A leucine on a short helix sits in the middle of this site on a bacterial HAD family hydrolase, flanked by a loop and by a longer helix. The binder is a 76-residue minibinder. All structures and binding effects here are model predictions, and experiments might show something different.

Target sequence: MNPLSDIRAVCFDWGGTLMSEEGPPDISMGLWPTVHAISGAAECLARLANRVPLAIATNASVSRRPMIELALQRVGFATYFSEIFCFTDLGYRKSQPEFWHAVGSGLGLQPQQIAMIGDSFEQDAFYPRRFGIQGVWFNPAGAQAPSPHSGIPQVADLSVFASWVLEAI

Starting binder sequence: DREDRALRELADLLLEFLERLAKSPGSRPSRRALRKLDALLENAFDNDDPDEIARIIERIERRDRRDDRHSDSHRY

Structure prediction before any mutation:
Amino acid sequence: MNPLSDIRAVCFDWGGTLMSEEGPPDISMGLWPTVHAISGAAECLARLANRVPLAIATNASVSRRPMIELALQRVGFATYFSEIFCFTDLGYRKSQPEFWHAVGSGLGLQPQQIAMIGDSFEQDAFYPRRFGIQGVWFNPAGAQAPSPHSGIPQVADLSVFASWVLEAI
Amino acid sequence: DREDRALRELADLLLEFLERLAKSPGSRPSRRALRKLDALLENAFDNDDPDEIARIIERIERRDRRDDRHSDSHRY
Repeated sequence: MNPLSDIRAVCFDWGGTLMSEEGPPDISMGLWPTVHAISGAAECLARLANRVPLAIATNASVSRRPMIELALQRVGFATYFSEIFCFTDLGYRKSQPEFWHAVGSGLGLQPQQIAMIGDSFEQDAFYPRRFGIQGVWFNPAGAQAPSPHSGIPQVADLSVFASWVLEAI
Repeated sequence: DREDRALRELADLLLEFLERLAKSPGSRPSRRALRKLDALLENAFDNDDPDEIARIIERIERRDRRDDRHSDSHRY
């Protein structure tokens, strides 16, 4: 039913989860002429605000942290996040345990206390779960899981994820 | 700290600039111009240099003003 338990913080993938990636990939999203929130993202963040710490966890390789902040500010999301964990700061991706060690240290939490959601099956759910993070695959299109027997939880709607987190605090 | 404050100030100025450009689609920078801006910002972030940040803002504003030069008149 609800796969989450004992959640003390939530990490969100950035592109494809909170904000649309429809734009020039060689330019920082914060400089795109237009930027767009993903459907359901604003409501999810508002529901979780002030209930647990929220952070960004992203593999974005073009955007430095200030440009990620600018993009988030342009859609009204910047003040929700107490931390931004990004490849351009850390030099590691979400498929590497060093990334999640940095996340745990930055949040002051054990991996099992951290939920993660994002639209990449491997980067946001499969690999984080191997490192003890409670990863959830955001799958609004209903794509087939690359590893259907992995038991990786998924949601098509960020509102379901928000409910899972709130019941698991 | 001064570095984080300078970066926040740059972000606020860029936000105002980009919102103004969004309201005026005919004066939007080209993709090539945005790539150049992005590269300049990356260099400024690497050097943590508030003066470089200010120079970037002026270059953005100078490009924004180019559309207005055609109305110039000579005064003697």

The central leucine is the target's Leu31. At the start, the binder's first helix lies against it and the target's Pro66, Leu70, Gln73 and Arg74. The second helix runs from the target's Asp26 and Ser28 across Leu31 to Arg64 and Met67. Each trial edits the template, meaning the best binder so far, and is compared with it.

Q: Rate L18A for predicted binding: helps, hurts, or neutral?

A: It hurts. Leu18, on the first helix, packs against the target's Leu31 and Arg74. Alanine probably cannot span that gap, and the variant has no reliable pose. The template stays.

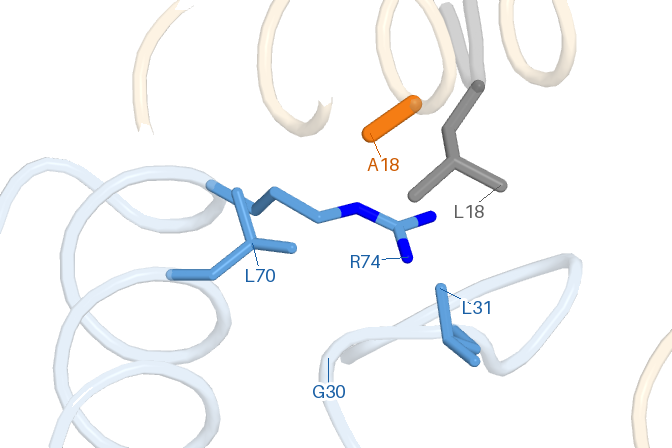
L18A near the target's Leu31 and Arg74, with the old side chain gray, the new one orange and target residues blue. Dashes in these pictures mark polar contacts in a single prediction; the text counts only contacts that most of the models share.

Q: In which direction do D38H, F45L and R66D push predicted binding?

A: Downward, so none is kept. On the second helix, Asp38 hydrogen-bonds to the target's Ser28, while Phe45 covers the target's Arg64, Pro66 and Met67. The binder's Arg66 has no steady contact. No trustworthy pose emerges, and the blame cannot be assigned to one edit.

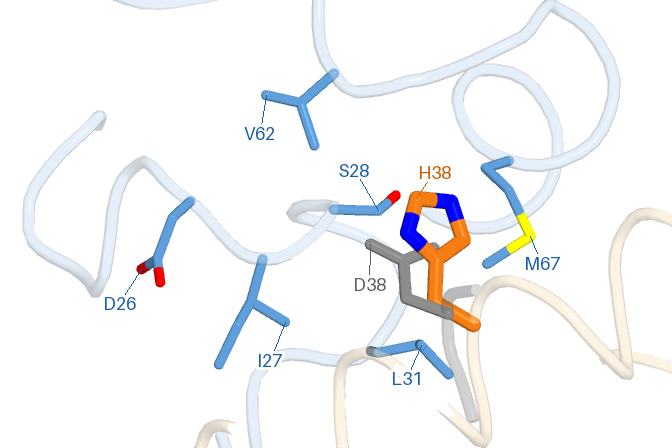
D38H beside the target's Asp26, Ser28 and Leu31.

Q: Tell me if A22G, G26P and S30T compromise predicted binding.

A: They don't; they strengthen it greatly, and the variant becomes the template. None of the old residues has a steady contact. The new loop residue Pro26 packs on the target's Pro33, Gly22 grazes the target's Pro33 and Thr34, and Thr30 stays clear. The binder's Leu14 also gains the target's Leu31, while its Arg28 leaves Pro33. Proline may stiffen the loop as well as add nonpolar contact, but the edits share the credit.

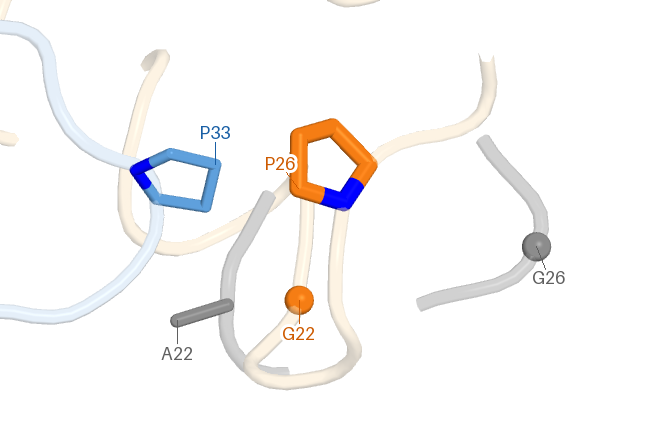
A22G and G26P near the target's Pro33.

Q: Summarise the predicted binding consequence of the A54E variant.

A: Enhanced binding, and the edit is carried forward. Position 54, on the third helix, has no steady contact as either alanine or glutamate, so the contacts do not explain the gain.

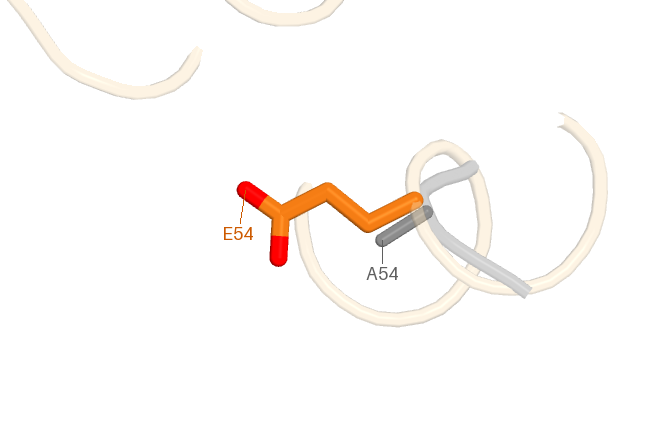
A54E, with no target residue close enough to be drawn.

Q: Rate L34G, L41I, E42R and D46A for predicted binding: helps, hurts, or neutral?

A: They hurt badly and are dropped. On the second helix, Leu34 packs on the target's Pro33, and Leu41 on the target's Leu31 and Met67. Glu42 and Asp46 form salt bridges with the target's Arg64. The variant finds no dependable pose, perhaps because glycine loosens the helix, or because a positive charge replaces the acids facing that arginine.

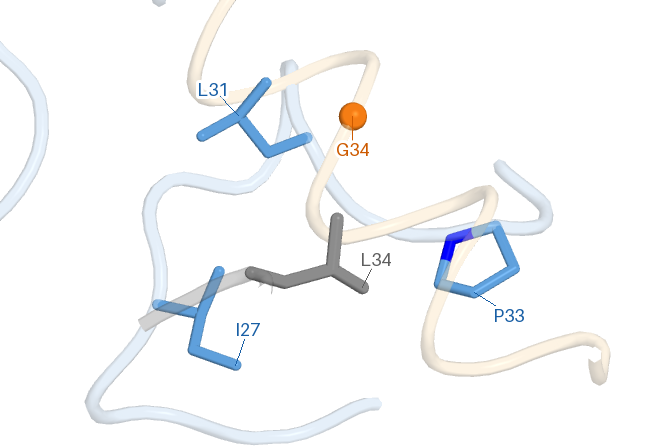
L34G laid onto the earlier design's pose, near the target's Ile27, Leu31 and Pro33.

Q: In which direction does L18A push predicted binding on this template?

A: Sharply downward, so Leu18 stays. It still rests on the target's Leu31 and Arg74, and alanine again leaves the pose uncertain. The gains elsewhere apparently cannot replace this packing.

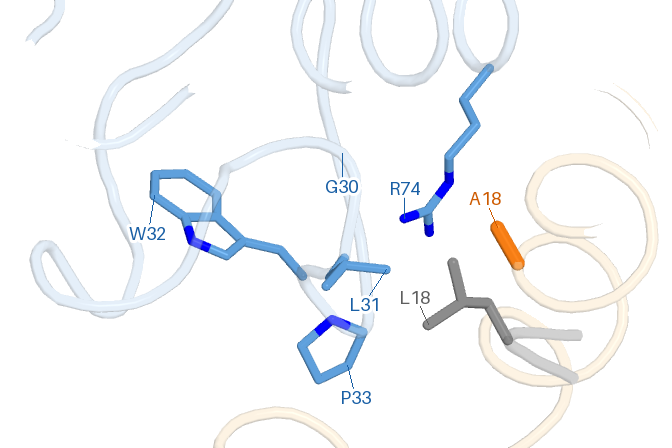
L18A near the target's Leu31, Pro33 and Arg74.

Q: Tell me if L18F, G22W and R35M compromise predicted binding.

A: Yes, severely, and the template stands. Aromatic rings replace Leu18, against the target's Leu31 and Arg74, and Gly22, close to the target's Pro33. Methionine cannot keep Arg35's salt bridge to the target's Asp26. With no credible pose, crowding and lost charge pairing are both possible causes.

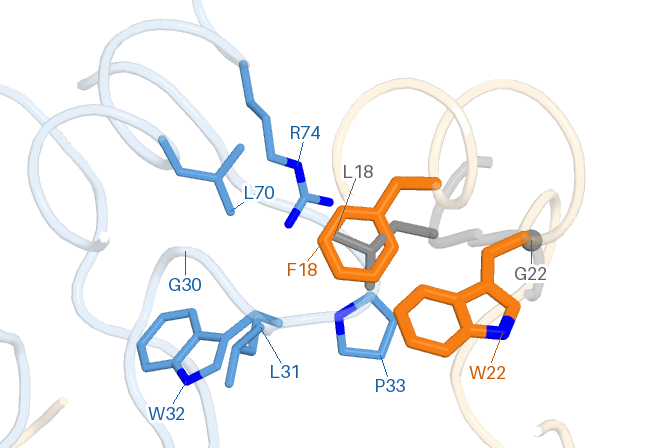
L18F and G22W near the target's Leu31, Pro33 and Arg74.

Q: Summarise the predicted binding consequence of the A11F, D38H and E42N variant.

A: Enhanced binding, making this the template. Ala11 only brushes the target's longer helix, whereas Phe11 packs on its Pro66, Glu69 and Leu70. His38 keeps the aspartate's hydrogen bonds to the target's Ser28, adds one to the Asp26 backbone, and trades Leu31 packing for Ile27 and Val62. Asn42 gives up the salt bridge to the target's Arg64 but still touches it, and hydrogen-bonds to the Val62 backbone. Any of these may contribute, and the earlier loss involving D38H evidently does not rule histidine out.

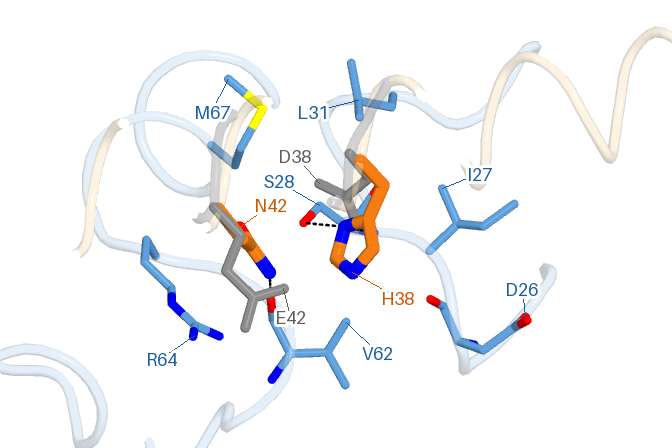
D38H and E42N beside the target's Asp26, Ser28, Val62 and Arg64.

Q: Rate L15Q, L18V and R35S for predicted binding: helps, hurts, or neutral?

A: They hurt greatly and are discarded. Gln15 hydrogen-bonds to the target's Gln73 but loses the leucine's contact with Leu70. Val18 reaches the target's Leu31 but no longer Arg74. Ser35 loses the salt bridge to the target's Asp26, and the binder's His38 loses its backbone hydrogen bonds. New salt bridges from the binder's Glu19 and Arg31 apparently do not compensate.

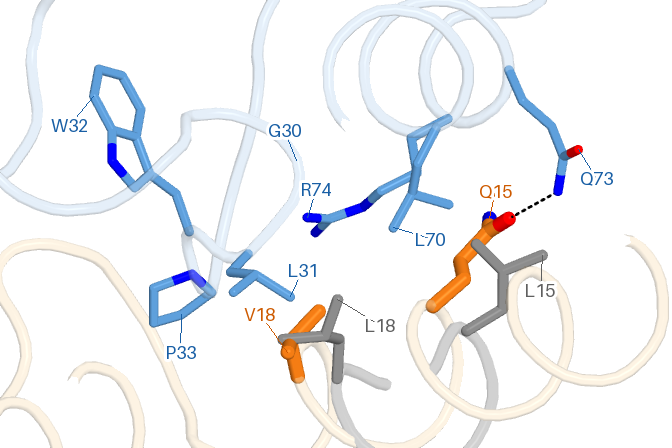
L18V and L15Q near the target's Leu31, Leu70, Gln73 and Arg74.

Q: In which direction do L15A, N43E and D49E push predicted binding?

A: Steeply downward, and the template is unchanged. Leu15 packs on the target's Leu70 and Arg74, while alanine only skims Arg74. Positions 43 and 49 have no steady contact before or after. Lost packing at 15 is therefore the likeliest cause, though it is not tested alone.

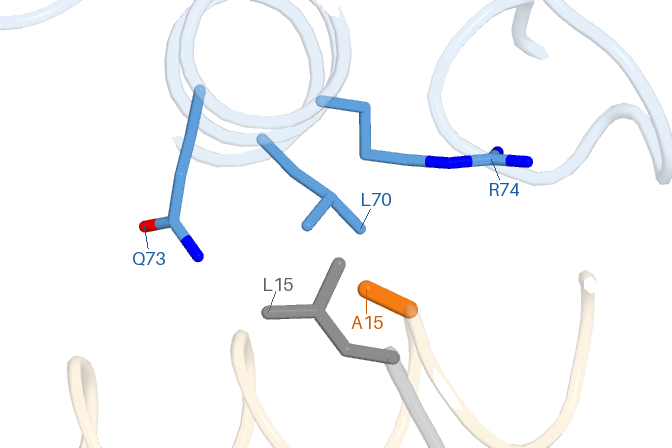
L15A facing the target's Leu70, Gln73 and Arg74.

Q: Tell me if L18A compromises predicted binding now that Phe11 is present.

A: Yes, heavily, and it is rejected. Without Leu18 against the target's Leu31 and Arg74, no reliable pose forms. Extra packing further along the same helix seems to be no substitute.

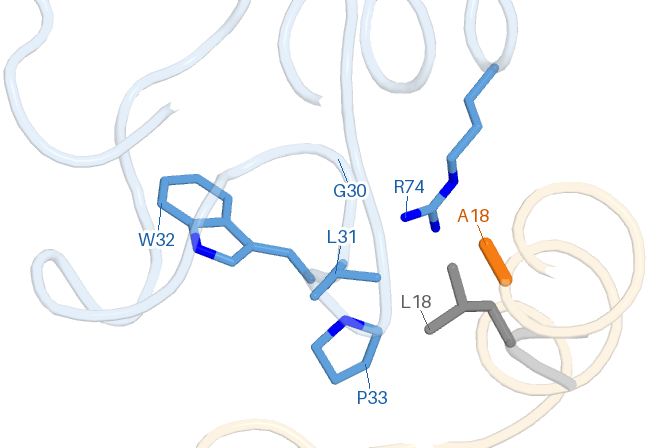
L18A beside the target's Gly30, Leu31 and Arg74.

Q: Summarise the predicted binding consequence of the F45L variant.

A: Much reduced binding, so Phe45 stays. Leucine still meets the target's Arg64 and Pro66 but misses Met67, and contacts shift around the binder's Phe11 and His38. This lone edit suggests that being nonpolar is not enough here: the broad ring covers a surface that leucine cannot.

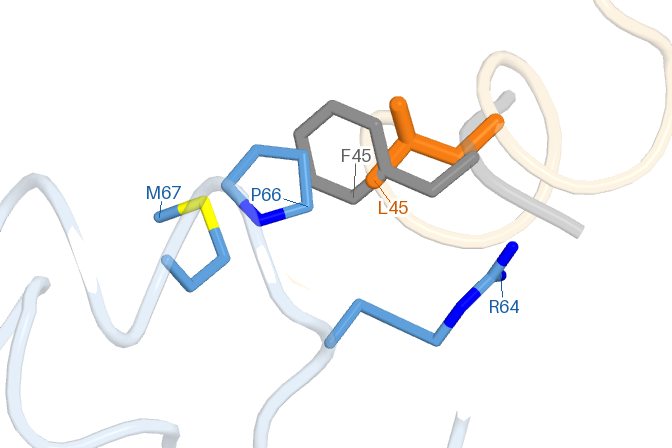
F45L against the target's Arg64, Pro66 and Met67.

Q: Rate F11Y, L18I and H38F for predicted binding: helps, hurts, or neutral?

A: They hurt considerably and are not kept. The binder adopts a different pose. Position 11 moves from the target's Pro66, Glu69 and Leu70 to Arg64, position 18 from Leu31 and Arg74 to Pro66, and position 38 from the Ser28 loop to Met67. Phenylalanine cannot make histidine's side-chain hydrogen bonds, which may help explain the move.

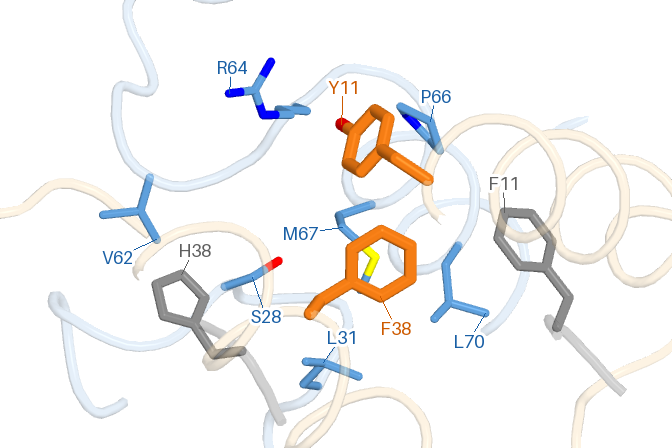
H38F and F11Y with the target's Ser28, Arg64, Pro66 and Met67.

Q: In which direction do L14Y, R35K and H38W push predicted binding?

A: Far downward, leaving the template in place. Leu14 sits against the target's Leu31 and Leu70, Arg35 pairs with the target's Asp26, and His38 fits against the same loop. Lysine preserves the charge, but tyrosine and tryptophan may be too bulky. No convincing pose is available to tell.

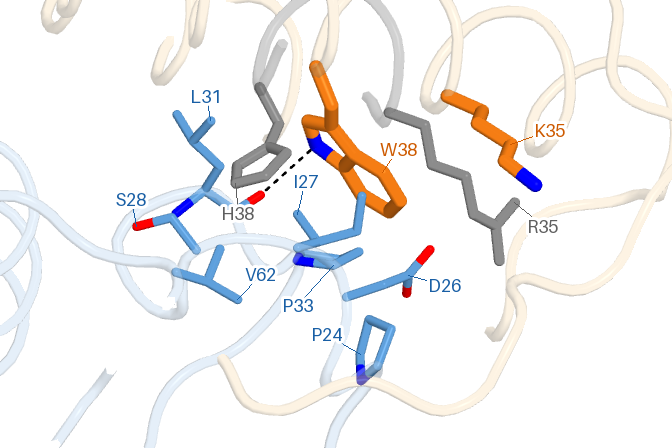
H38W and R35K near the target's Asp26, Ile27 and Ser28.

Q: Tell me if L18A, P29E, H38D and D72R compromise predicted binding.

A: Yes, strongly, and all are dropped. Ala18 touches the target's Arg74 but not Leu31, which the binder's Leu14 and Leu41 also lose. Asp38 keeps hydrogen bonds to the target's Ser28 but loses the one to the Asp26 backbone. Positions 29 and 72 stay out of steady contact. Since earlier templates carry Asp38 and L18A loses on its own, the alanine is the main suspect.

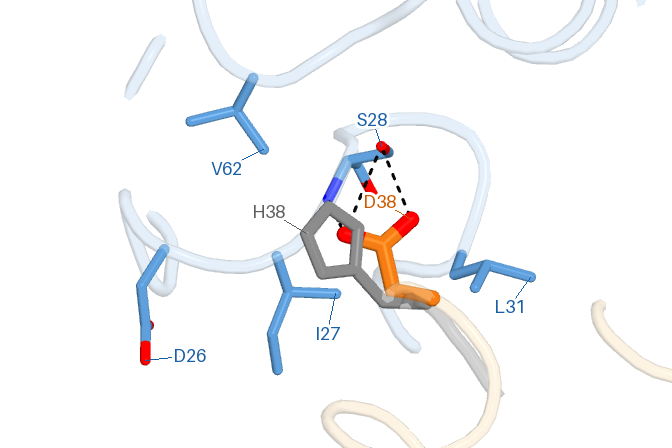
H38D beside the target's Asp26, Ser28 and Val62.

Q: Summarise the predicted binding consequence of the E3A, E19T, L21V and R31M variant.

A: Enhanced binding, and this becomes the template. Val21 packs on the target's Pro33, which Leu21 only grazes. Met31 likewise settles on the target's Pro24, where Arg31 makes only glancing contact. Positions 3 and 19 have no steady contact either way. Closer nonpolar packing on the prolines is a plausible reason, though no edit is isolated.

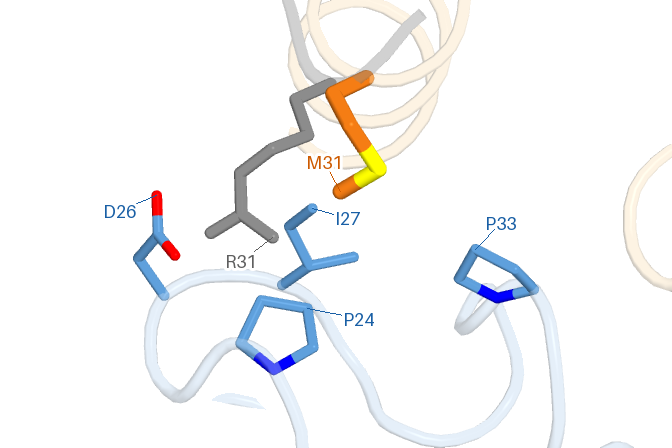
R31M near the target's Pro24, Asp26 and Ile27.

Q: Rate R65A for predicted binding: helps, hurts, or neutral?

A: Neutral, or nearly so, and the template keeps Arg65. Neither side chain at this third-helix position makes steady contact with the target, consistent with the small effect.

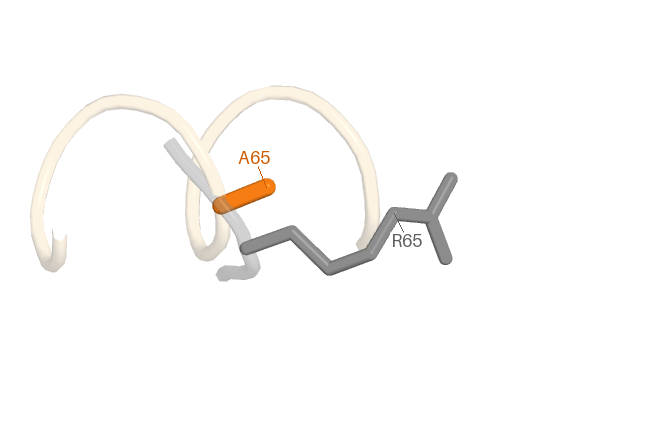
R65A, with no target residue near enough to be drawn.

The best design overall is thus the template carrying E3A, A11F, E19T, L21V, A22G, G26P, S30T, R31M, D38H, E42N and A54E. It is predicted to bind far better than the start, with a confidently modelled interface.

Final binder sequence: DRADRALRELFDLLLEFLTRVGKSPPSRPTMRALRKLHALLNNAFDNDDPDEIERIIERIERRDRRDDRHSDSHRY

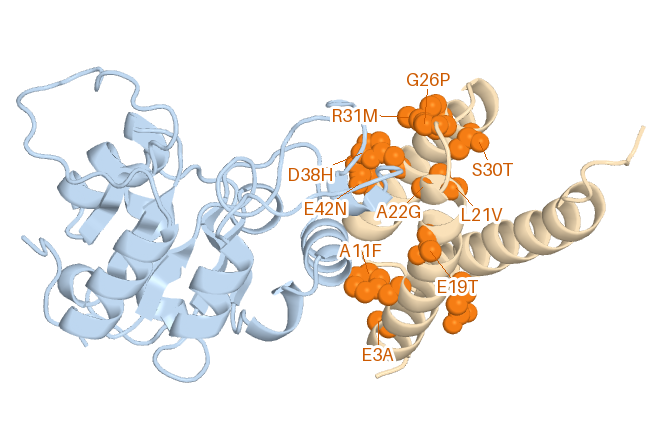
The whole final complex, with the target pale blue, the binder pale orange and side chains that differ from the start as orange spheres.

For this target, the predictions favor a nonpolar face over its Leu31, Pro66, Met67 and Leu70. The clearest requirements, each tested alone, are the binder's Leu18, spanning the target's Leu31 and Arg74, and its Phe45, covering the target's Arg64, Pro66 and Met67. Binder leucines at 14, 15, 37 and 41 and a phenylalanine at 11 complete that face. At the rim, the favored designs lay Val21, Pro26 and Leu34 on the target's Pro33, and Met31 on its Pro24.

Polar partners appear to belong along the target's loops: the binder's Arg35 for Asp26, a modestly sized hydrogen-bonding residue such as His38 for Ser28, Asn42 for the Val62 backbone, and Asp46 for Arg64.

The predictions argue against alanine at binder position 18 and leucine at 45. Less certainly, since these edits come in groups, they discourage other replacements for Leu18, a small or polar residue at 15, larger aromatics at 14, 22 or 38, and giving up Arg35 or the polar partners of the target's Arg64.